Interviewer: The target is an FeS cluster biogenesis domain-containing protein from Lacticaseibacillus: MELNVSAVAASRLAPMLHADKALILDINDGIGPYSRPSKTSGQAKFNLLILPRTNVPDVYDAHLDSPVGPVLIKSYTSGFFKAETELTVSGDHFAIVPGEPQLDPNVRLKFV

The starting design is a 69-residue minibinder: SDYDEIEMLLSFAQIAVDRGSDEMYEEMMRRIREVARRSGLYDKFRNRIERLEREARRARRRARRARAQ

Here is the predicted structure of the unmutated complex.
């Protein structure tokens, strides 16, 4: 199970992903300690979370293979990530393409 | 608020239907029903929930036919 990551996104992420760090691609659905529903857009949203590998909560129980190493996910979200799905950069923010009408296209990066 | 949580969960459930992700859909619907039950908000969201359930059933029928090919 794979996630495409554009060259520009990989070049931004790689310096922040030291051997002791994990990368999570999280949805804001209220499941898990870092997931809070957004009120500002009425849209679903992804966040990228960078944190120590030893601190990864159990809810992130699956991963996608990527050019920047494993990307941790909540396993029930795996079906969102199709062969054409890509993490990229749009302007000064990360983004997931192709978009969805109900999905905020901007992916927020957080260190936790 | 529980109202805002249900709205967000319905958005993710719709995305799951559109992408054919049965596992994501079922998890989102389970969560929606739980929040609606504890908050008393099911009637406010009934039409949206039922519409999405119809869409999900239709999508599953299409997937079953494709797999049987």
């Amino acid at each position: 199970m794979e996630l495409n990551v554009s060259a520009v996104a990989a070049s931004r992420l790689a310096p922040m992903l030291h051997a002791d760090k994990a990368l999570i691609l999280d949805i804001n659905d209220g499941i898990g300690p870092y997931s809070r529903p957004s009120k500002t857009s009425g849209q679903a949203k992804f966040n990228l979370l960078i944190l120590p590998r030893t601190n990864v909560p159990d809810v992130y129980d699956a991963h996608l293979d990527s050019p920047v190493g494993p990307v941790l996910i909540k396993s029930y979200t795996s079906g969102f990530f199709k062969a054409e799905t890509e993490l990229t950069v749009s302007g000064d923010h990360f983004a997931i393409v192709p978009g969805e009408p109900q999905l905020d296209p901007n992916v927020r990066l957080k260190f936790v | 608020s529980d109202y805002d949580e249900i709205e967000m969960l319905l958005s993710f459930a719709q995305i799951a239907v559109d992408r054919g992700s049965d596992e994501m859909y079922e998890e989102m619907m389970r969560r929606i029903r739980e929040v609606a039950r504890r908050s008393g908000l099911y009637d406010k969201f009934r039409n949206r929930i039922e519409r999405l359930e119809r869409e999900a059933r239709r999508a599953r029928r299409r997937a079953r036919r494709a797999r049987a090919q």

Where do they meet?

Designer: The binder's first helix lies across target loops around D29, P37 and Q102, and its second meets the target helix bearing Y76 and F80. Every structure and binding effect here is computed, not measured.

Interviewer: Would S to N at position 11, F to T at position 12 and R to Q at position 19 disrupt binding?

Designer: Yes, predicted binding suffers. Originally, binder S11 hydrogen-bonds to target Q102, F12 rests against target I27 and A44, and R19 forms a salt bridge with target E100. The mutant has no reliable pose, and no single substitution can be blamed.

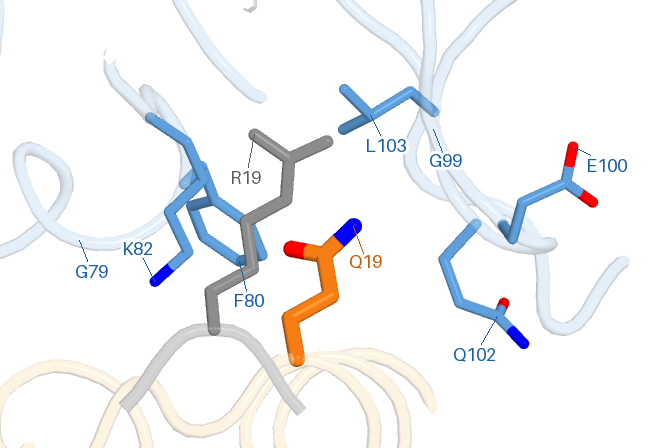
R to Q at position 19 near target F80 and E100, with the old side chain gray, the new orange and target residues blue. These views use one predicted model apiece and draw its polar contacts as dashes; some don't hold up in repeat predictions, and the text doesn't count them.

Interviewer: How does E to Y at position 5, with M to F at position 24, fare against the start?

Designer: Far better in the prediction, so it becomes the current lead. Binder E5 only grazes target P37, whereas Y5 packs against it and D29, hydrogen-bonding to the D29 backbone. Binder F24 keeps methionine's contacts with target Y76 and adds I27 and T77. Both rings plausibly bury more surface, though their contributions cannot be separated.

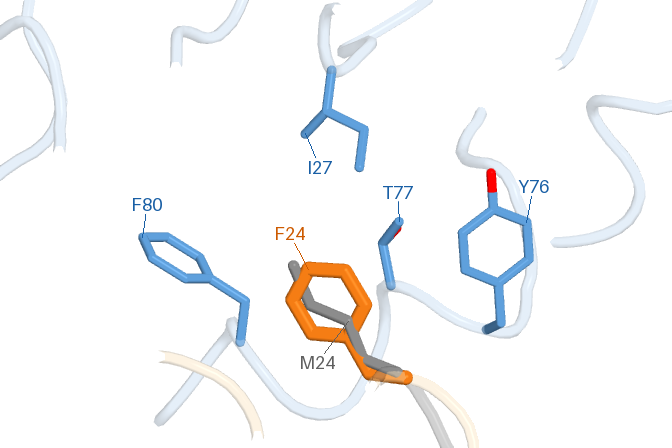
M to F at position 24, with target I27, Y76, T77 and F80.

Interviewer: Is R to N at position 31 deleterious?

Designer: Yes, strongly so in the model. Binder R31 only brushes target D29 and G30, and asparagine only brushes target I31, which explains little. Asparagine's weaker preference for helices may contribute.

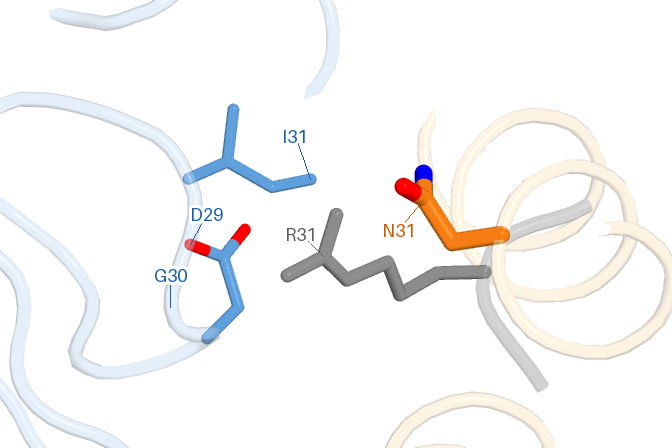
R to N at position 31, with target D29, G30 and I31.

Interviewer: Y to H at position 5 with D to E at position 18: gain, loss or wash?

Designer: A large predicted loss. Binder H5 keeps tyrosine's contacts, but E18 brings its negative charge close to target E100, and binder M8 loses target Q43 and A44. Repulsion is a plausible cause, though untested alone.

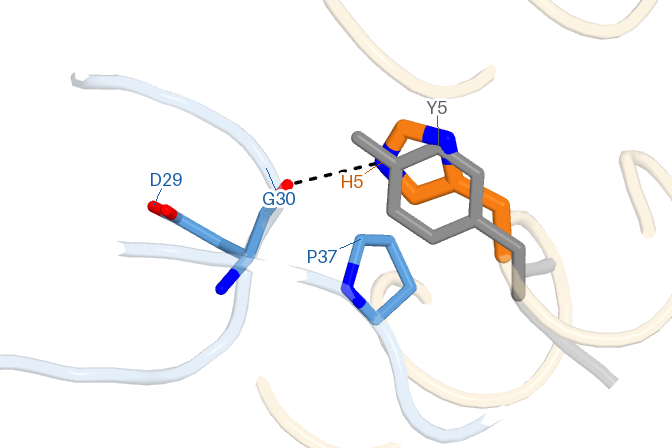
Y to H at position 5, with target D29, G30 and P37.

Interviewer: What happens with F to N at position 12 and F to A at position 24?

Designer: Predicted binding stays about level, so the lead stands. The pose shifts, and binder N12 trades target I27 and A44 for D29. Binder A24 loses target I27 and T77 but keeps the backbone hydrogen bond to Y76. New contacts from binder M8 and L9 may compensate for the missing rings.

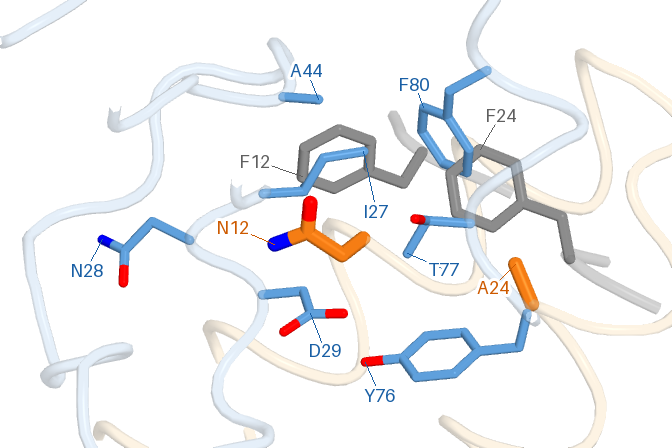
F to N at position 12 and F to A at position 24, with target I27, D29, A44 and Y76.

Interviewer: Is F to L at position 24 favourable or unfavourable?

Designer: Neither; it is predicted to be neutral, and F24 stays. Leucine gives up target I27, T77 and the backbone bond to Y76, yet still touches Y76 and reaches G79 and F80. This patch seems to accept different nonpolar shapes.

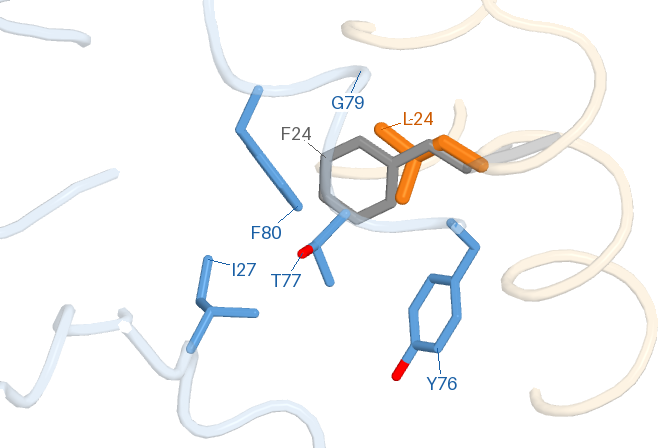
F to L at position 24, with target I27, Y76, G79 and F80.

Interviewer: Would I to L at position 15 disrupt binding?

Designer: Yes, modelled binding weakens. Binder I15 touches target F80, E100 and Q102, while leucine keeps only F80. They are the same size, so isoleucine's shape probably fits better.

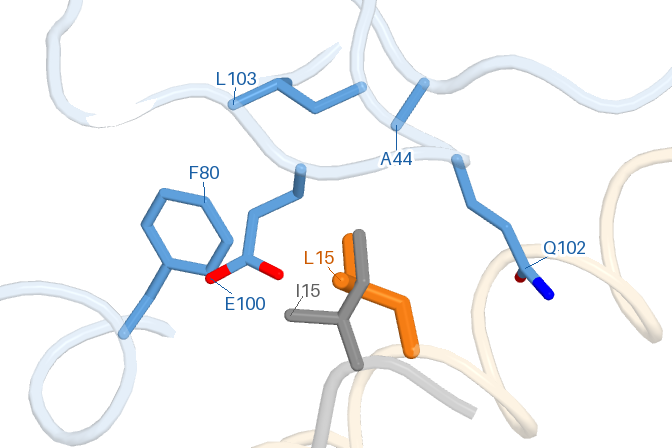
I to L at position 15, with target F80, E100 and Q102.

Interviewer: How does the mutant with E to D at position 7, I to V at position 15 and R to Q at position 19 fare?

Designer: Far worse, by prediction. Binder position 7 loses a faint contact with target G42, and V15 swaps target E100 and Q102 for G42 and Q43. Binder Q19 loses the salt bridge to target E100 and the hydrogen bond to the F80 backbone. Every side chain shortens, and any could be responsible.

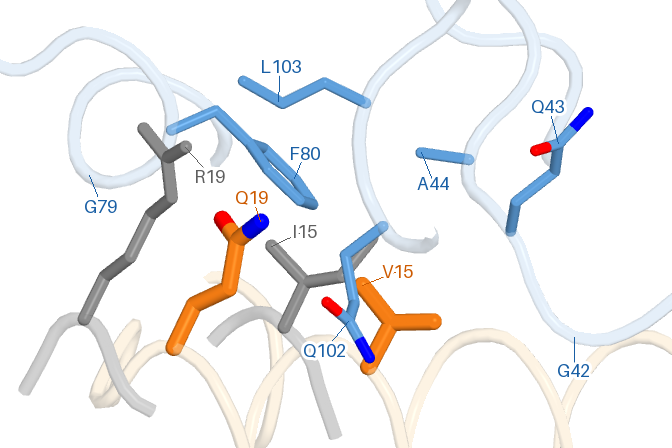
R to Q at position 19 and I to V at position 15, with target G42, Q43, F80 and Q102.

Interviewer: Is S to D at position 21 deleterious?

Designer: Yes, the prediction is much poorer. Binder S21 sits in the loop between the helices, against target G79. With aspartate, no dependable pose emerges. Perhaps a charge is costly to bury there.

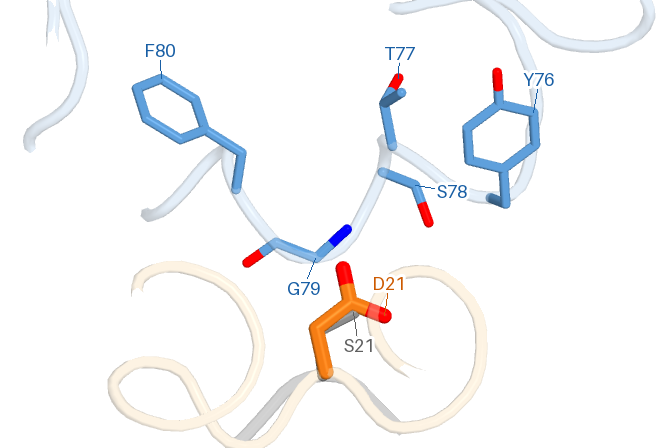
S to D at position 21, laid onto the earlier design's pose, with target Y76, G79 and F80.

Interviewer: M to Y at position 28: gain, loss or wash?

Designer: A computed loss. Tyrosine keeps methionine's packing against target D29 and Y76, and even hydrogen-bonds to D29. But binder M8 loses its backbone bond to target G42, and binder L9 leaves D29. The rigid ring may displace the first helix.

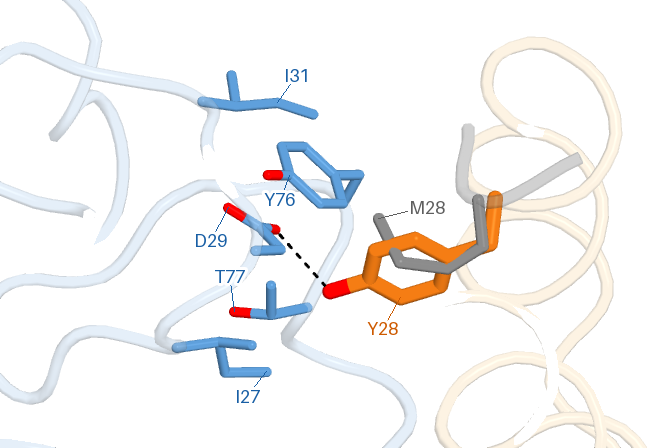
M to Y at position 28, with target D29, I31 and Y76.

Interviewer: What happens with M to F at position 8?

Designer: Predicted binding deteriorates sharply. Binder M8 nestles among target N28, D29, P37, G42, Q43 and A44. Phenylalanine retains only N28 and P37 and loses the backbone bond to G42, suggesting that this recess suits a slender, flexible chain.

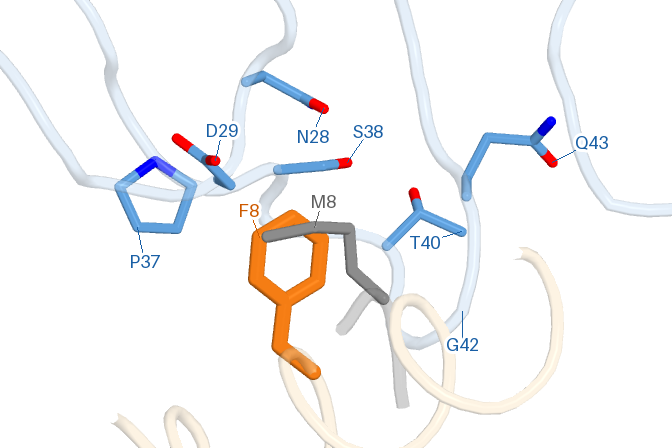
M to F at position 8, with target N28, D29, P37 and G42.

Interviewer: Is F to H at position 12 favourable or unfavourable?

Designer: Favourable in the model, making this the current lead. Binder F12 packs against target I27 and A44. In a shifted pose, histidine meets target D29 and hydrogen-bonds to the N28 backbone, while binder I15 gains target G42 and Q43. A polar ring can satisfy a backbone group that phenylalanine cannot, which may explain the gain.

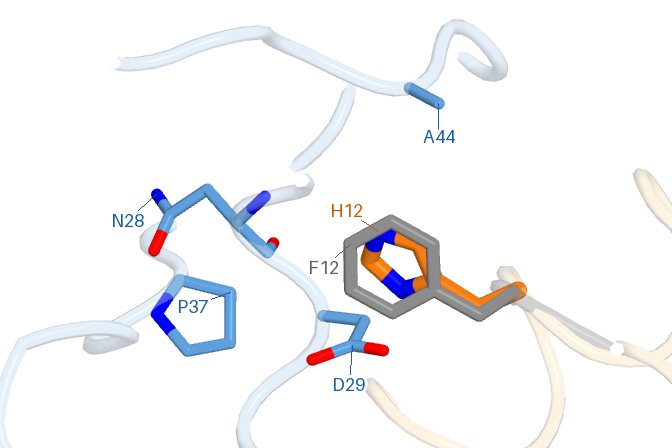
F to H at position 12, the old binder laid onto the new pose, with target N28, D29 and A44.

Interviewer: Would E to R at position 27 and R to E at position 31 disrupt binding?

Designer: Yes, the predicted drop is large. Binder R27 keeps target Y76 and adds I31, but binder E31 hardly reaches target I31, which arginine packs against. Binder R19 also loses its salt bridge to target E100. Placing an acid near target D29 might hurt, but neither charge reversal is isolated.

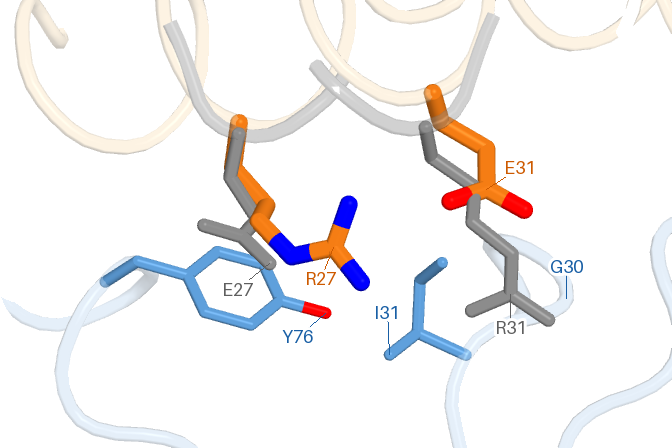
E to R at position 27 and R to E at position 31, with target G30, I31 and Y76.

Interviewer: How does L to F at position 9, with S to L at position 21 and R to M at position 31, fare?

Designer: Better in the prediction, and it becomes the current lead. Binder L9 only skims target D29, whereas F9 lies against G30. Binder S21 has no stable contact in the previous lead, but L21 reaches target G79 and F80. Binder M31 keeps arginine's packing against target I31. Together, these nonpolar side chains seem to outweigh losing binder R19's salt bridge.

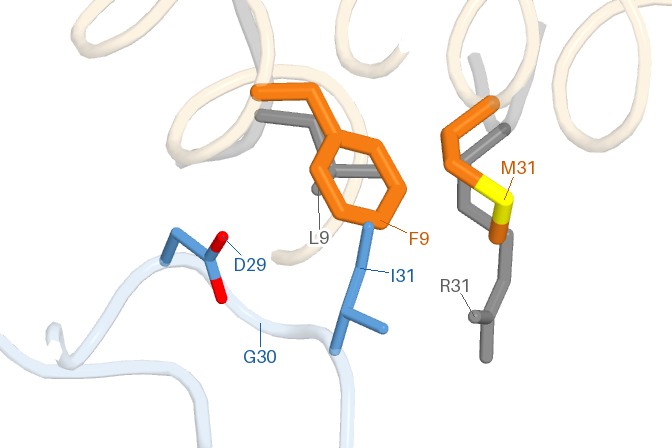
L to F at position 9 and R to M at position 31, with target D29, G30 and I31.

Interviewer: Is F to Y at position 9, with H to T at position 12, deleterious?

Designer: Yes, heavily, by prediction. Binder Y9 stays on target G30 and adds a hydrogen bond to its backbone. Binder T12 keeps target D29 but loses I27 and the bond to the N28 backbone. That looks the likelier cause, though tyrosine cannot be cleared.

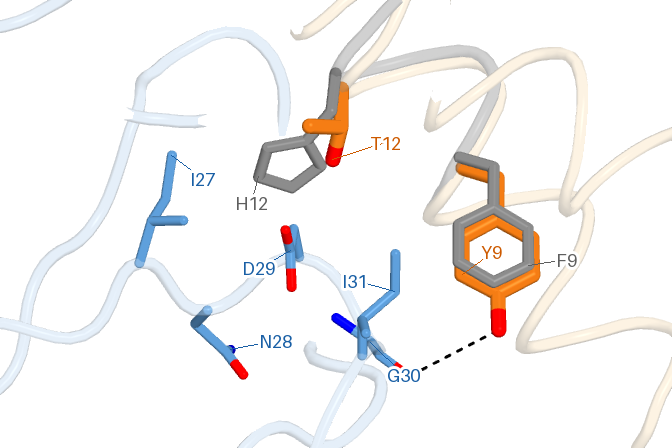
F to Y at position 9 and H to T at position 12, with target I27, N28, D29 and G30.

Interviewer: F to L at position 9: gain, loss or wash?

Designer: A predicted loss. Leucine leaves target G30 and scarcely touches D29, while binder M8 loses target R36 and binder H12 loses target I27. This reversal shows that F9 itself helps in the model, perhaps because glycine leaves room for a flat ring against the backbone.

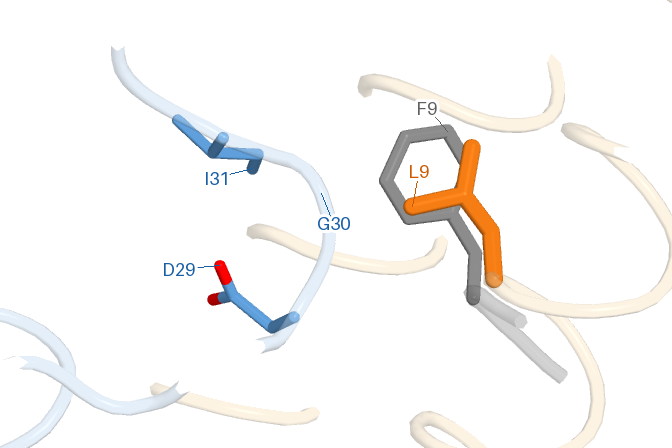
F to L at position 9, with target D29, G30 and I31.

Interviewer: Which design is best overall?

Designer: The one carrying Y5, F9, H12, L21, F24 and M31, predicted to bind far better than the start, with a confidently modelled interface: SDYDYIEMFLSHAQIAVDRGLDEFYEEMMRMIREVARRSGLYDKFRNRIERLEREARRARRRARRARAQ

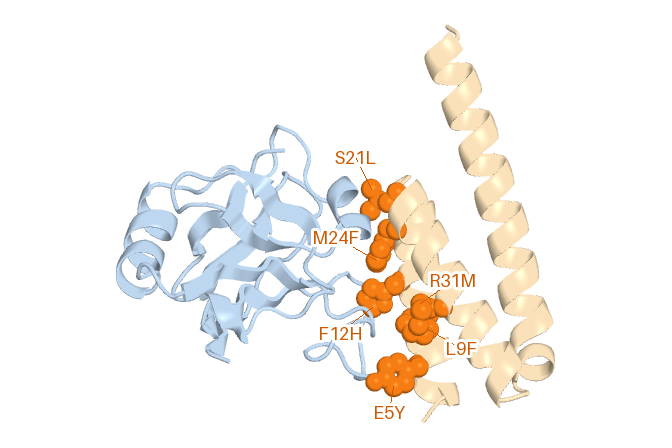
The final complex, target pale blue and binder pale orange, with side chains that differ from the start as orange spheres.

Interviewer: What does this target want from a binder?

Designer: Along target residues 27 to 37, the predictions favor flexible methionine at binder position 8, phenylalanine at 9 and hydrogen-bonding histidine at 12. Around target Y76 and F80, they favor isoleucine at binder position 15 and nonpolar packing at 24, where shape matters less. Methionine suits binder position 28. Binder Y5, L21 and M31 also contribute packing, though each improves the prediction only in combination.

The predictions disfavor rings at binder positions 8 and 28, leucine at 9 or 15, aspartate at 21 and asparagine at 31. Less certainly, they argue against threonine at 12, glutamine at 19 and glutamate at 18 or 31. An added hydrogen bond helps little if the surrounding fit suffers.